Tuning a nanobody against a pullulanase

The target is pullulanase from Neptunicella marina, possibly a single domain of the enzyme, and the binder is a 115-residue nanobody. All structures are predicted, and the effect of each substitution is inferred from computation rather than measured.

Target sequence: MLSTALLNGCAATSALTDFYQPKSHDDLYLRGGFTWWEADEAFKVEESADNVYSVKTELIADGQPYEFRFVDKDWTEGSNCGYLDKSNQIIEVNVPANTNCNSTNENFRFTPPSSGLYEFSIDFTDEDNPLTLVKKVN

Starting design: EVQLVESGGGLVQAGESLRLSCAASGSISNALLVGWYRQPPGKQREGVAAITANGRKIYAESVKGRFAISKANAKNTVYLQMNSLRPEDTAVYYCKVLGLSDEYWGQGTQVTVSS

Structure prediction before any mutation:
């Protein structure tokens, strides 16, 4: 006759995990001219410290800025992170910049002082006030 | 909604030149990226040349020194000058305009380079 097989256990488990899971930011990509603005898997962030997400890339110091942001594949509101205000647009090595993850067209600009490997980080230890940092590796 | 129309493709012999044009129905001056991609036969689409919002030009390594990208913002048009063409440049060439949350593609123009 009619089967009434229920999925109650699975549904209850999902609801509980959604309520208590901390927000993860590992769906972000470093996107900019050097990635052709694509969500390239080589530029997907990895958690490098508790709630700090990073990716490394080689840059060429030719005197021209690189524009970038941290954003997911779909440019989702809340996961689309640029500078908070104009005073934070220009990134200097080892100087944290205030970040807005509800960005529309606020791209950071970084002119590397020398060619080499750089680490780009976004720090969510304060979820309401994320910080973007660029440092040269070694 | 922005529409993109490519033109200038065709059949040429190796070593010859072609110039592609892409006319946009709307402004391209504030795009994050405007540029050209290509899909060779049996392969995935790949980037060829692009101009970013701050005017930086980027090229695939295989075309550096042979191809030159430019744009005319007043005409909402982007160009690709393709010199010293090789048979491996044979592909459908697509124009792309990337806004902050939107991307637009043309229908493509065939470039065939015979040896």
């Amino acid at each position: 006759m009619l089967s009434t097989a229920l999925l109650n256990g699975c549904a209850a488990t999902s609801a509980l995990t959604d309520f208590y899971q901390p927000k993860s930011h590992d769906d972000l990509y470093l996107r900019g001219g050097f990635t052709w603005w694509e969500a390239d898997e080589a530029f997907k962030v990895e958690e490098s410290a508790d709630n700090v997400y990073s990716v490394k890339t080689e840059l060429i110091a030719d005197g021209q800025p690189y524009e970038f942001r941290f954003v997911d594949k779909d440019w989702t509101e809340g996961s689309n992170c640029g500078y908070l205000d104009k005073s934070n647009q220009i990134i200097e090595v080892n100087v944290p910049a205030n970040t807005n993850c509800n960005s529309t067209n606020e791209n950071f600009r970084f002119t590397p002082p020398s060619s080499g490997l750089y680490e780009f980080s976004i720090d969510f230890t304060d979820e309401d006030n994320p910080l973007t940092l660029v440092k040269k590796v070694n | 909604e922005v529409q993109l129309v490519e033109s200038g493709g065709g059949l040429v012999q190796a070593g010859e030149s072609l110039r592609l044009s892409c006319a946009a129905s709307g402004s391209i001056s504030n795009a994050l990226l405007v540029g050209w991609y290509r899909q060779p036969p049996g392969k995935q689409r790949e980037g060829v040349a692009a101009i970013t919002a701050n005017g930086r030009k980027i090229y695939a390594e295989s075309v550096k020194g042979r191809f030159a990208i430019s744009k005319a913002n007043a005409k909402n048009t982007v160009y690709l000058q393709m010199n010293s063409l090789r048979p491996e440049d044979t592909a459908v060439y697509y124009c792309k305009v990337l806004g902050l949350s939107d991307e637009y593609w043309g229908q493509g123009t065939q470039v065939t380079v015979s040896s």

Numbering runs sequentially along each chain, without an antibody scheme. In the starting model, the binder's Leu32 and Leu33 (CDR1), Ala50 and Ile58 (CDR2), and Leu98 and Leu100 (CDR3) lie against a patch built around the target's Trp36, Trp37 and Trp75. The binder's Tyr37 and Lys96 meet target Glu38, while its Asn54 and Arg56 reach the target stretch from Asp62 to Glu67.

Problem. Binder Arg56, in CDR2, forms a salt bridge with target Asp62, hydrogen bonds to the backbone of Gln64 and Pro65, and rests on Gln64 and Tyr66. Relative to the starting design, is Arg56Val predicted to bind more tightly or more loosely?

Solution. Much more loosely, with no reliable pose. Valine lacks arginine's reach, charge and hydrogen-bond donors, which this design probably depends on.

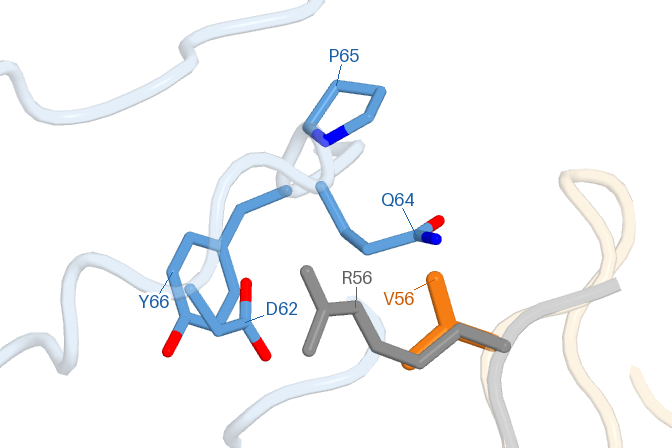
Arg56Val, laid onto the earlier pose near target Asp62, Gln64, Pro65 and Tyr66, with the old side chain gray, the new one orange and target residues blue. These views use one predicted model apiece and draw its polar contacts as dashes; the discussion ignores those that don't recur across predictions.

Problem. Binder Asn54, in CDR2, hydrogen bonds to the backbone of target Pro65 and leans on Glu67. Is Asn54Gly predicted to bind worse than the starting design?

Solution. No, it is about equivalent, and Asn54 stays. Glycine's backbone hydrogen bonds to target Glu67, perhaps compensating for the missing side chain.

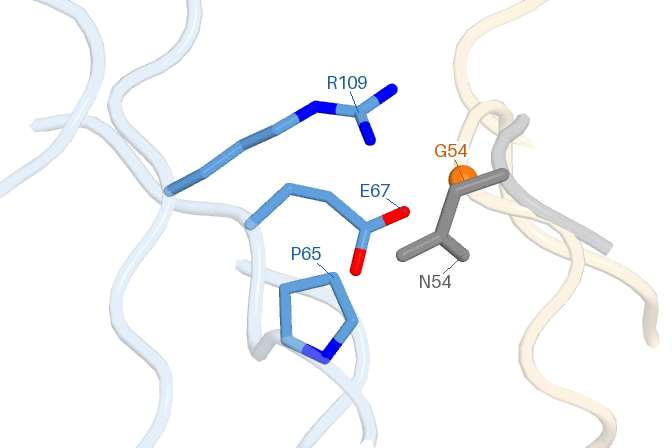
Asn54Gly beside target Pro65, Glu67 and Arg109.

Problem. Binder Leu32, in CDR1, lies against target Trp37 and Trp75. How does predicted affinity change with Leu32Val?

Solution. It falls sharply, and the binder's placement becomes uncertain. Valine is also hydrophobic, but may be too short to span both rings.

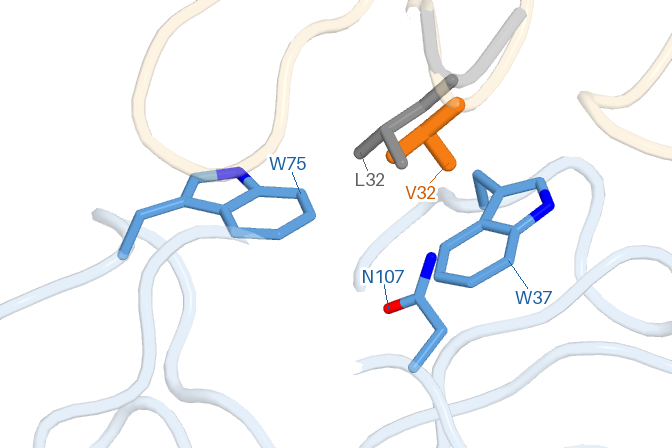
Leu32Val with target Trp37, Trp75 and Asn107.

Problem. Binder Ala50, in CDR2, sits against target Trp36. Is Ala50Leu a gain, a loss or neutral for predicted binding?

Solution. A large loss, without a dependable pose. Alanine's methyl group already meets the ring, so leucine probably has no room.

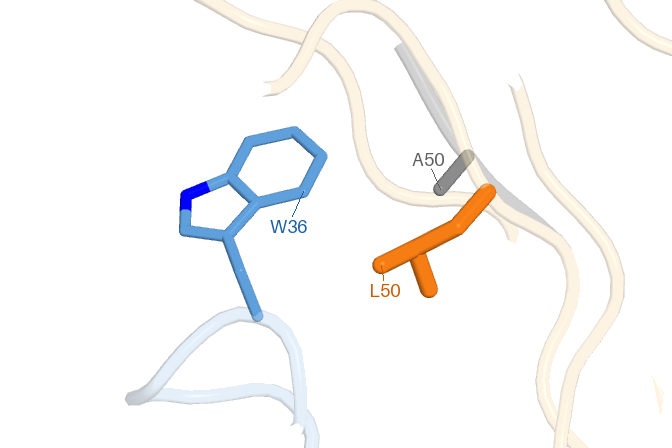
Ala50Leu next to target Trp36.

Problem. Arg56His replaces the binder arginine that pairs with target Asp62 and contacts Gln64, Pro65 and Tyr66. Is predicted binding enhanced?

Solution. No, it is greatly diminished, and no convincing pose emerges. Histidine can hydrogen bond, but being shorter and mostly uncharged, it is probably a poor partner for Asp62.

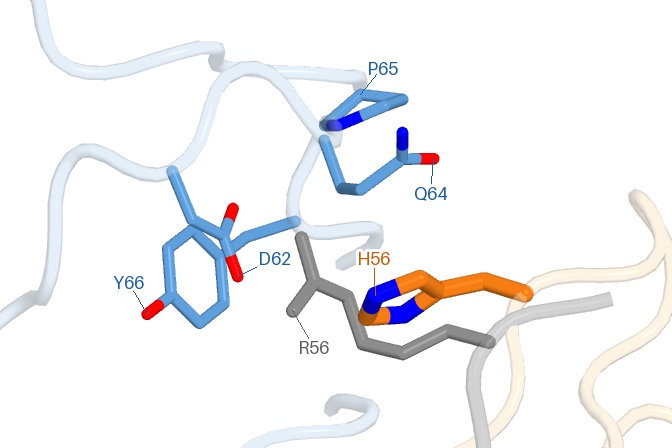
Arg56His near target Asp62, Gln64, Pro65 and Tyr66.

Problem. Arg56Phe puts an aromatic ring in place of that same arginine, which also lies along target Tyr66. Is predicted binding lost?

Solution. Yes, it declines steeply, and the pose is unreliable. As with valine and histidine, the likely cost is arginine's long, charged reach.

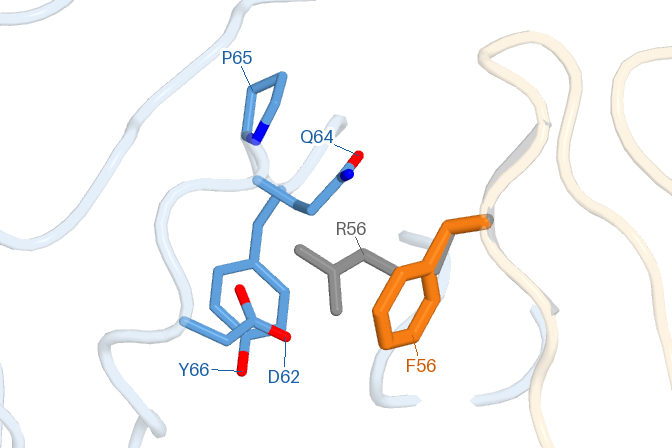
Arg56Phe, laid onto the earlier pose near target Asp62, Gln64, Pro65 and Tyr66.

Problem. Binder Tyr59, in CDR2, only grazes target Trp36. Is Tyr59Leu a tighter or looser predicted binder than the starting design?

Solution. Neither, so Tyr59 stays. Leucine also just brushes Trp36, and binder Ile58 picks up contact with target Gly33. Position 59 seems peripheral.

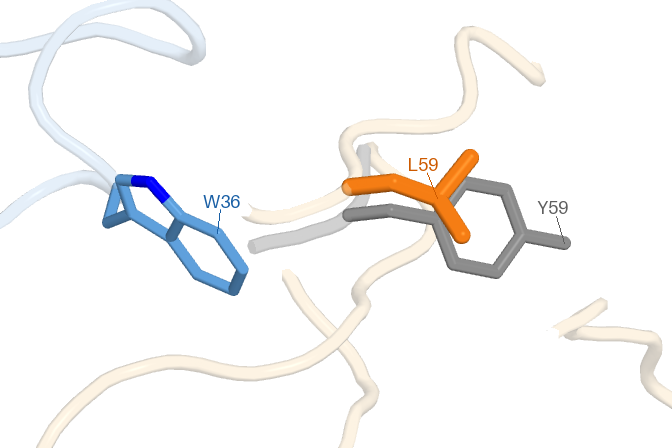
Tyr59Leu with target Trp36.

Problem. Ala50Thr puts a branched, polar side chain where the binder's alanine meets target Trp36. Is it predicted to bind worse?

Solution. Yes, far worse, with no trustworthy pose. Even this modest increase in size appears to crowd the ring.

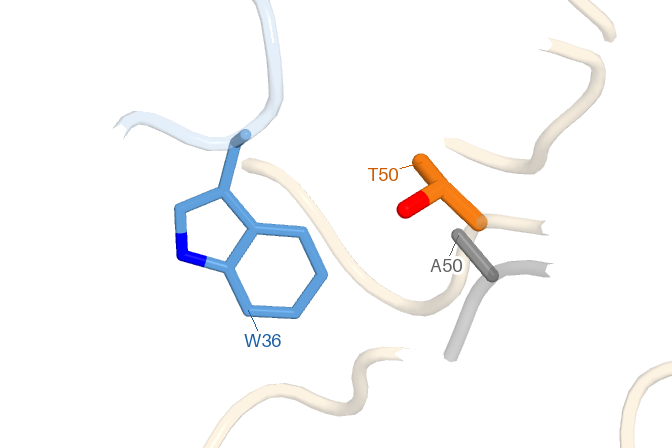
Ala50Thr next to target Trp36.

Problem. Ala50Phe replaces the same methyl group against target Trp36 with an aromatic side chain. What happens to predicted affinity?

Solution. It drops heavily, and the model cannot place the binder with confidence. Aromatic rings can stack, but leucine, threonine and phenylalanine together suggest that space is the constraint here.

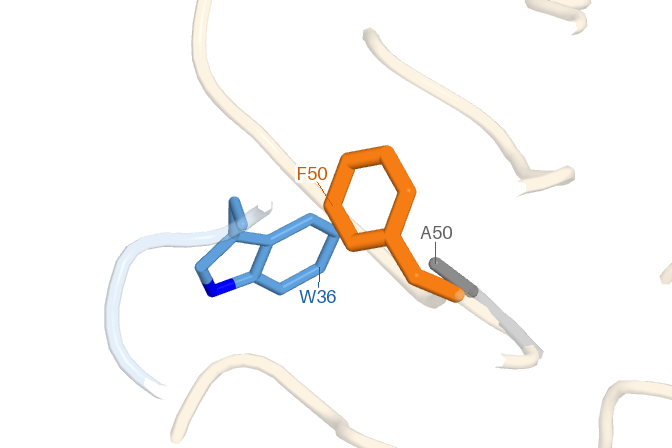
Ala50Phe, laid onto the earlier pose next to target Trp36.

Problem. Binder Ser101, in CDR3, makes only glancing contact with target Trp75. Is Ser101Pro a predicted gain, loss or neutral change?

Solution. A gain, and this candidate becomes the best design so far. Pro101 now rests on Trp75. Proline's ring suits a flat aromatic face and restricts the backbone, and either property may help.

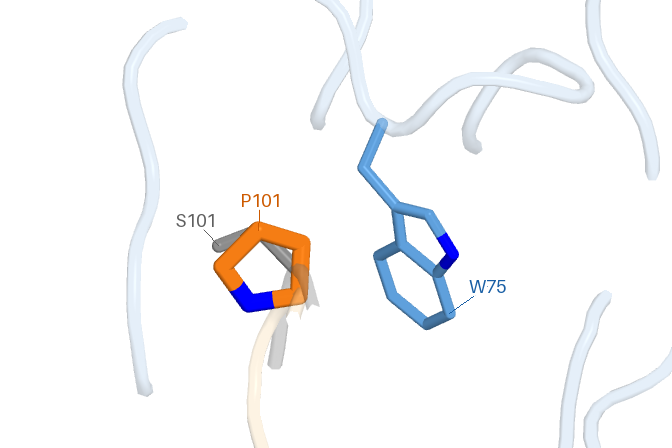
Ser101Pro beside target Trp75.

Problem. In the best design so far, binder Leu100 of CDR3 contacts target Trp75 and Thr104. Does adding Leu100Pro enhance predicted binding?

Solution. Yes, and it is carried forward with Pro101. Pro100 touches Trp75 but not Thr104. Binder Pro101 loses its packing on Trp75, and Arg56 its hydrogen bonds to the target's Gln64 and Pro65 backbone. The contacts do not explain the gain, though a stiffer loop might.

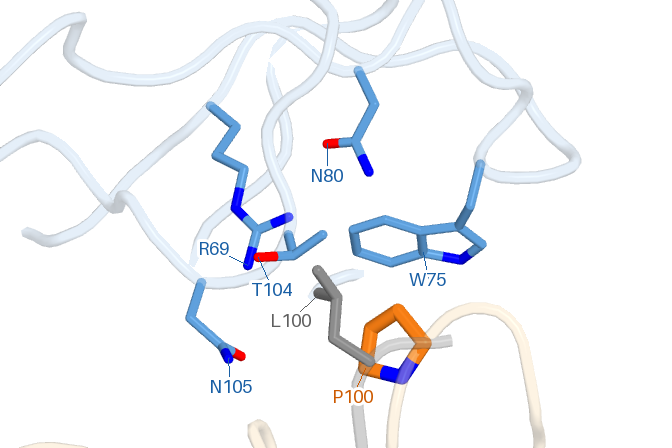
Leu100Pro among target Arg69, Trp75, Thr104 and Asn105.

Problem. Binder Gly99, just before the two prolines, has no consistent contact with the target. Is predicted binding lost with Gly99Leu?

Solution. No, it improves, and Leu99 joins the prolines in the best design so far. Leucine makes no lasting target contact either, so the effect is presumably indirect, perhaps a further narrowing of the shapes CDR3 can adopt.

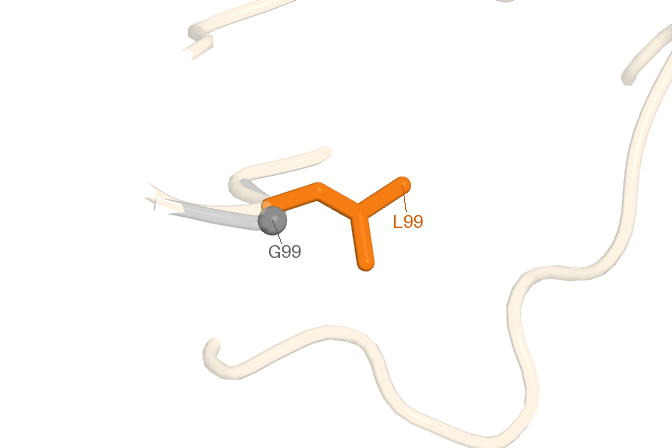
Gly99Leu, with no target residue close enough to be drawn.

Problem. With Leu99, Pro100 and Pro101 in place, binder Arg56 forms a salt bridge with target Asp62 and rests on Tyr66. Is Arg56Val predicted to bind more tightly or more loosely than the best design so far?

Solution. Neither, and Arg56 is retained. Val56 lies against target Glu67, which also gains hydrogen bonds from binder Thr52 and Asn54, and binder Pro101 returns to target Trp75. Meanwhile, binder Leu33 loses contact with target Trp36, and binder Tyr37 its hydrogen bond to target Glu38. This substitution was very costly in the starting design, so the altered CDR3 probably makes the interface less dependent on arginine.

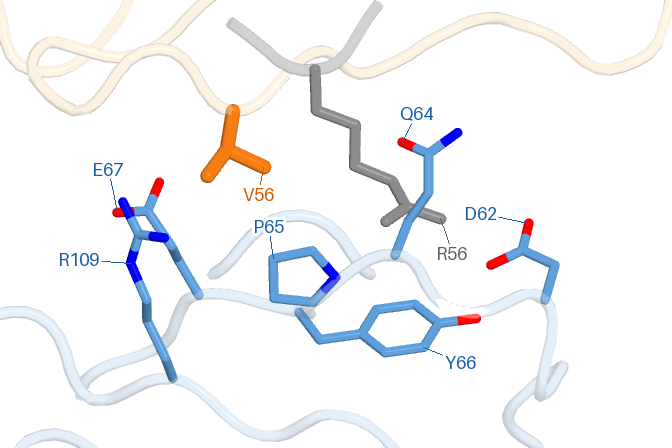
Arg56Val near target Asp62, Tyr66, Glu67 and Arg109.

Problem. Binder Lys57, in CDR2, makes no persistent target contact. Is Lys57Thr predicted to bind worse than the best design so far?

Solution. No, it is about the same, and Lys57 stays. Threonine does not engage the target either, which probably explains the tolerance.

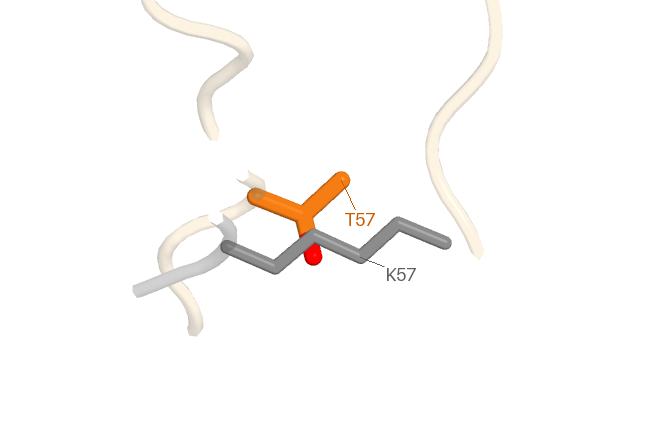
Lys57Thr, with no target residue near enough to be drawn.

Problem. Binder Pro100 rests on target Trp75. How does predicted affinity respond to Pro100Arg?

Solution. It falls a long way, and Pro100 is kept. Arginine touches target Trp75 and Thr104 and hydrogen bonds to Asn105 and the Thr104 backbone. Binder Pro101 regains Trp75 while Leu98 loses it. The added contacts do not account for the result. Since proline outperforms both leucine and arginine, backbone restraint may matter more here than reach.

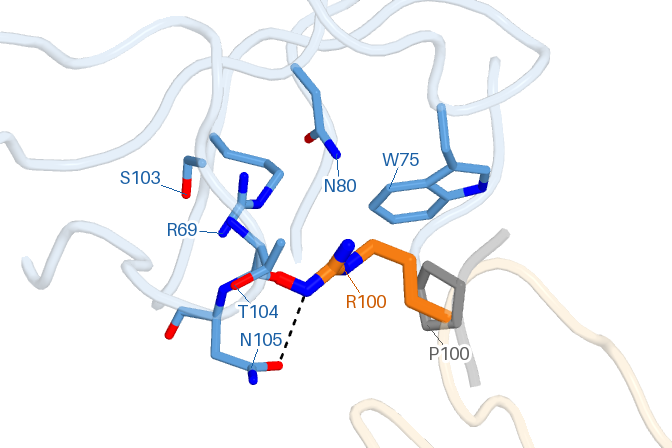
Pro100Arg among target Arg69, Trp75, Thr104 and Asn105.

The best design overall is Gly99Leu + Leu100Pro + Ser101Pro. It has a confidently modelled interface and is predicted to bind far better than the start.

Final design: EVQLVESGGGLVQAGESLRLSCAASGSISNALLVGWYRQPPGKQREGVAAITANGRKIYAESVKGRFAISKANAKNTVYLQMNSLRPEDTAVYYCKVLLPPDEYWGQGTQVTVSS

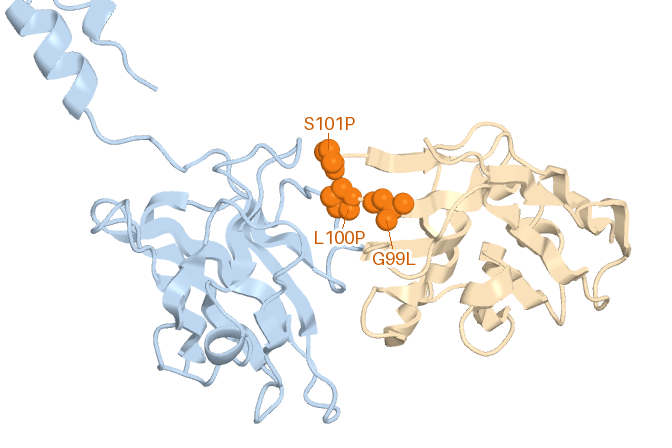
The final complex, with the target pale blue, the binder pale orange and the side chains that differ from the start as orange spheres.

The predictions favor a close, nonpolar fit around the target's Trp36, Trp37 and Trp75. On the binder, that means leucine rather than valine at 32, and a small alanine at 50, avoiding leucine, threonine and phenylalanine. Binder Leu33, Ile58 and Leu98 complete this surface, and Tyr37 and Lys96 offer polar partners to target Glu38, although none of these five was varied.

In CDR3, the predictions favor Leu99, Pro100 and Pro101, probably in part for loop shape, and disfavor arginine at 100 despite its hydrogen bonds. Binder Arg56 is the safest partner for target Asp62, with valine tolerated only after the CDR3 changes. Binder positions 54, 57 and 59 each accept the one replacement tried, with no predicted benefit.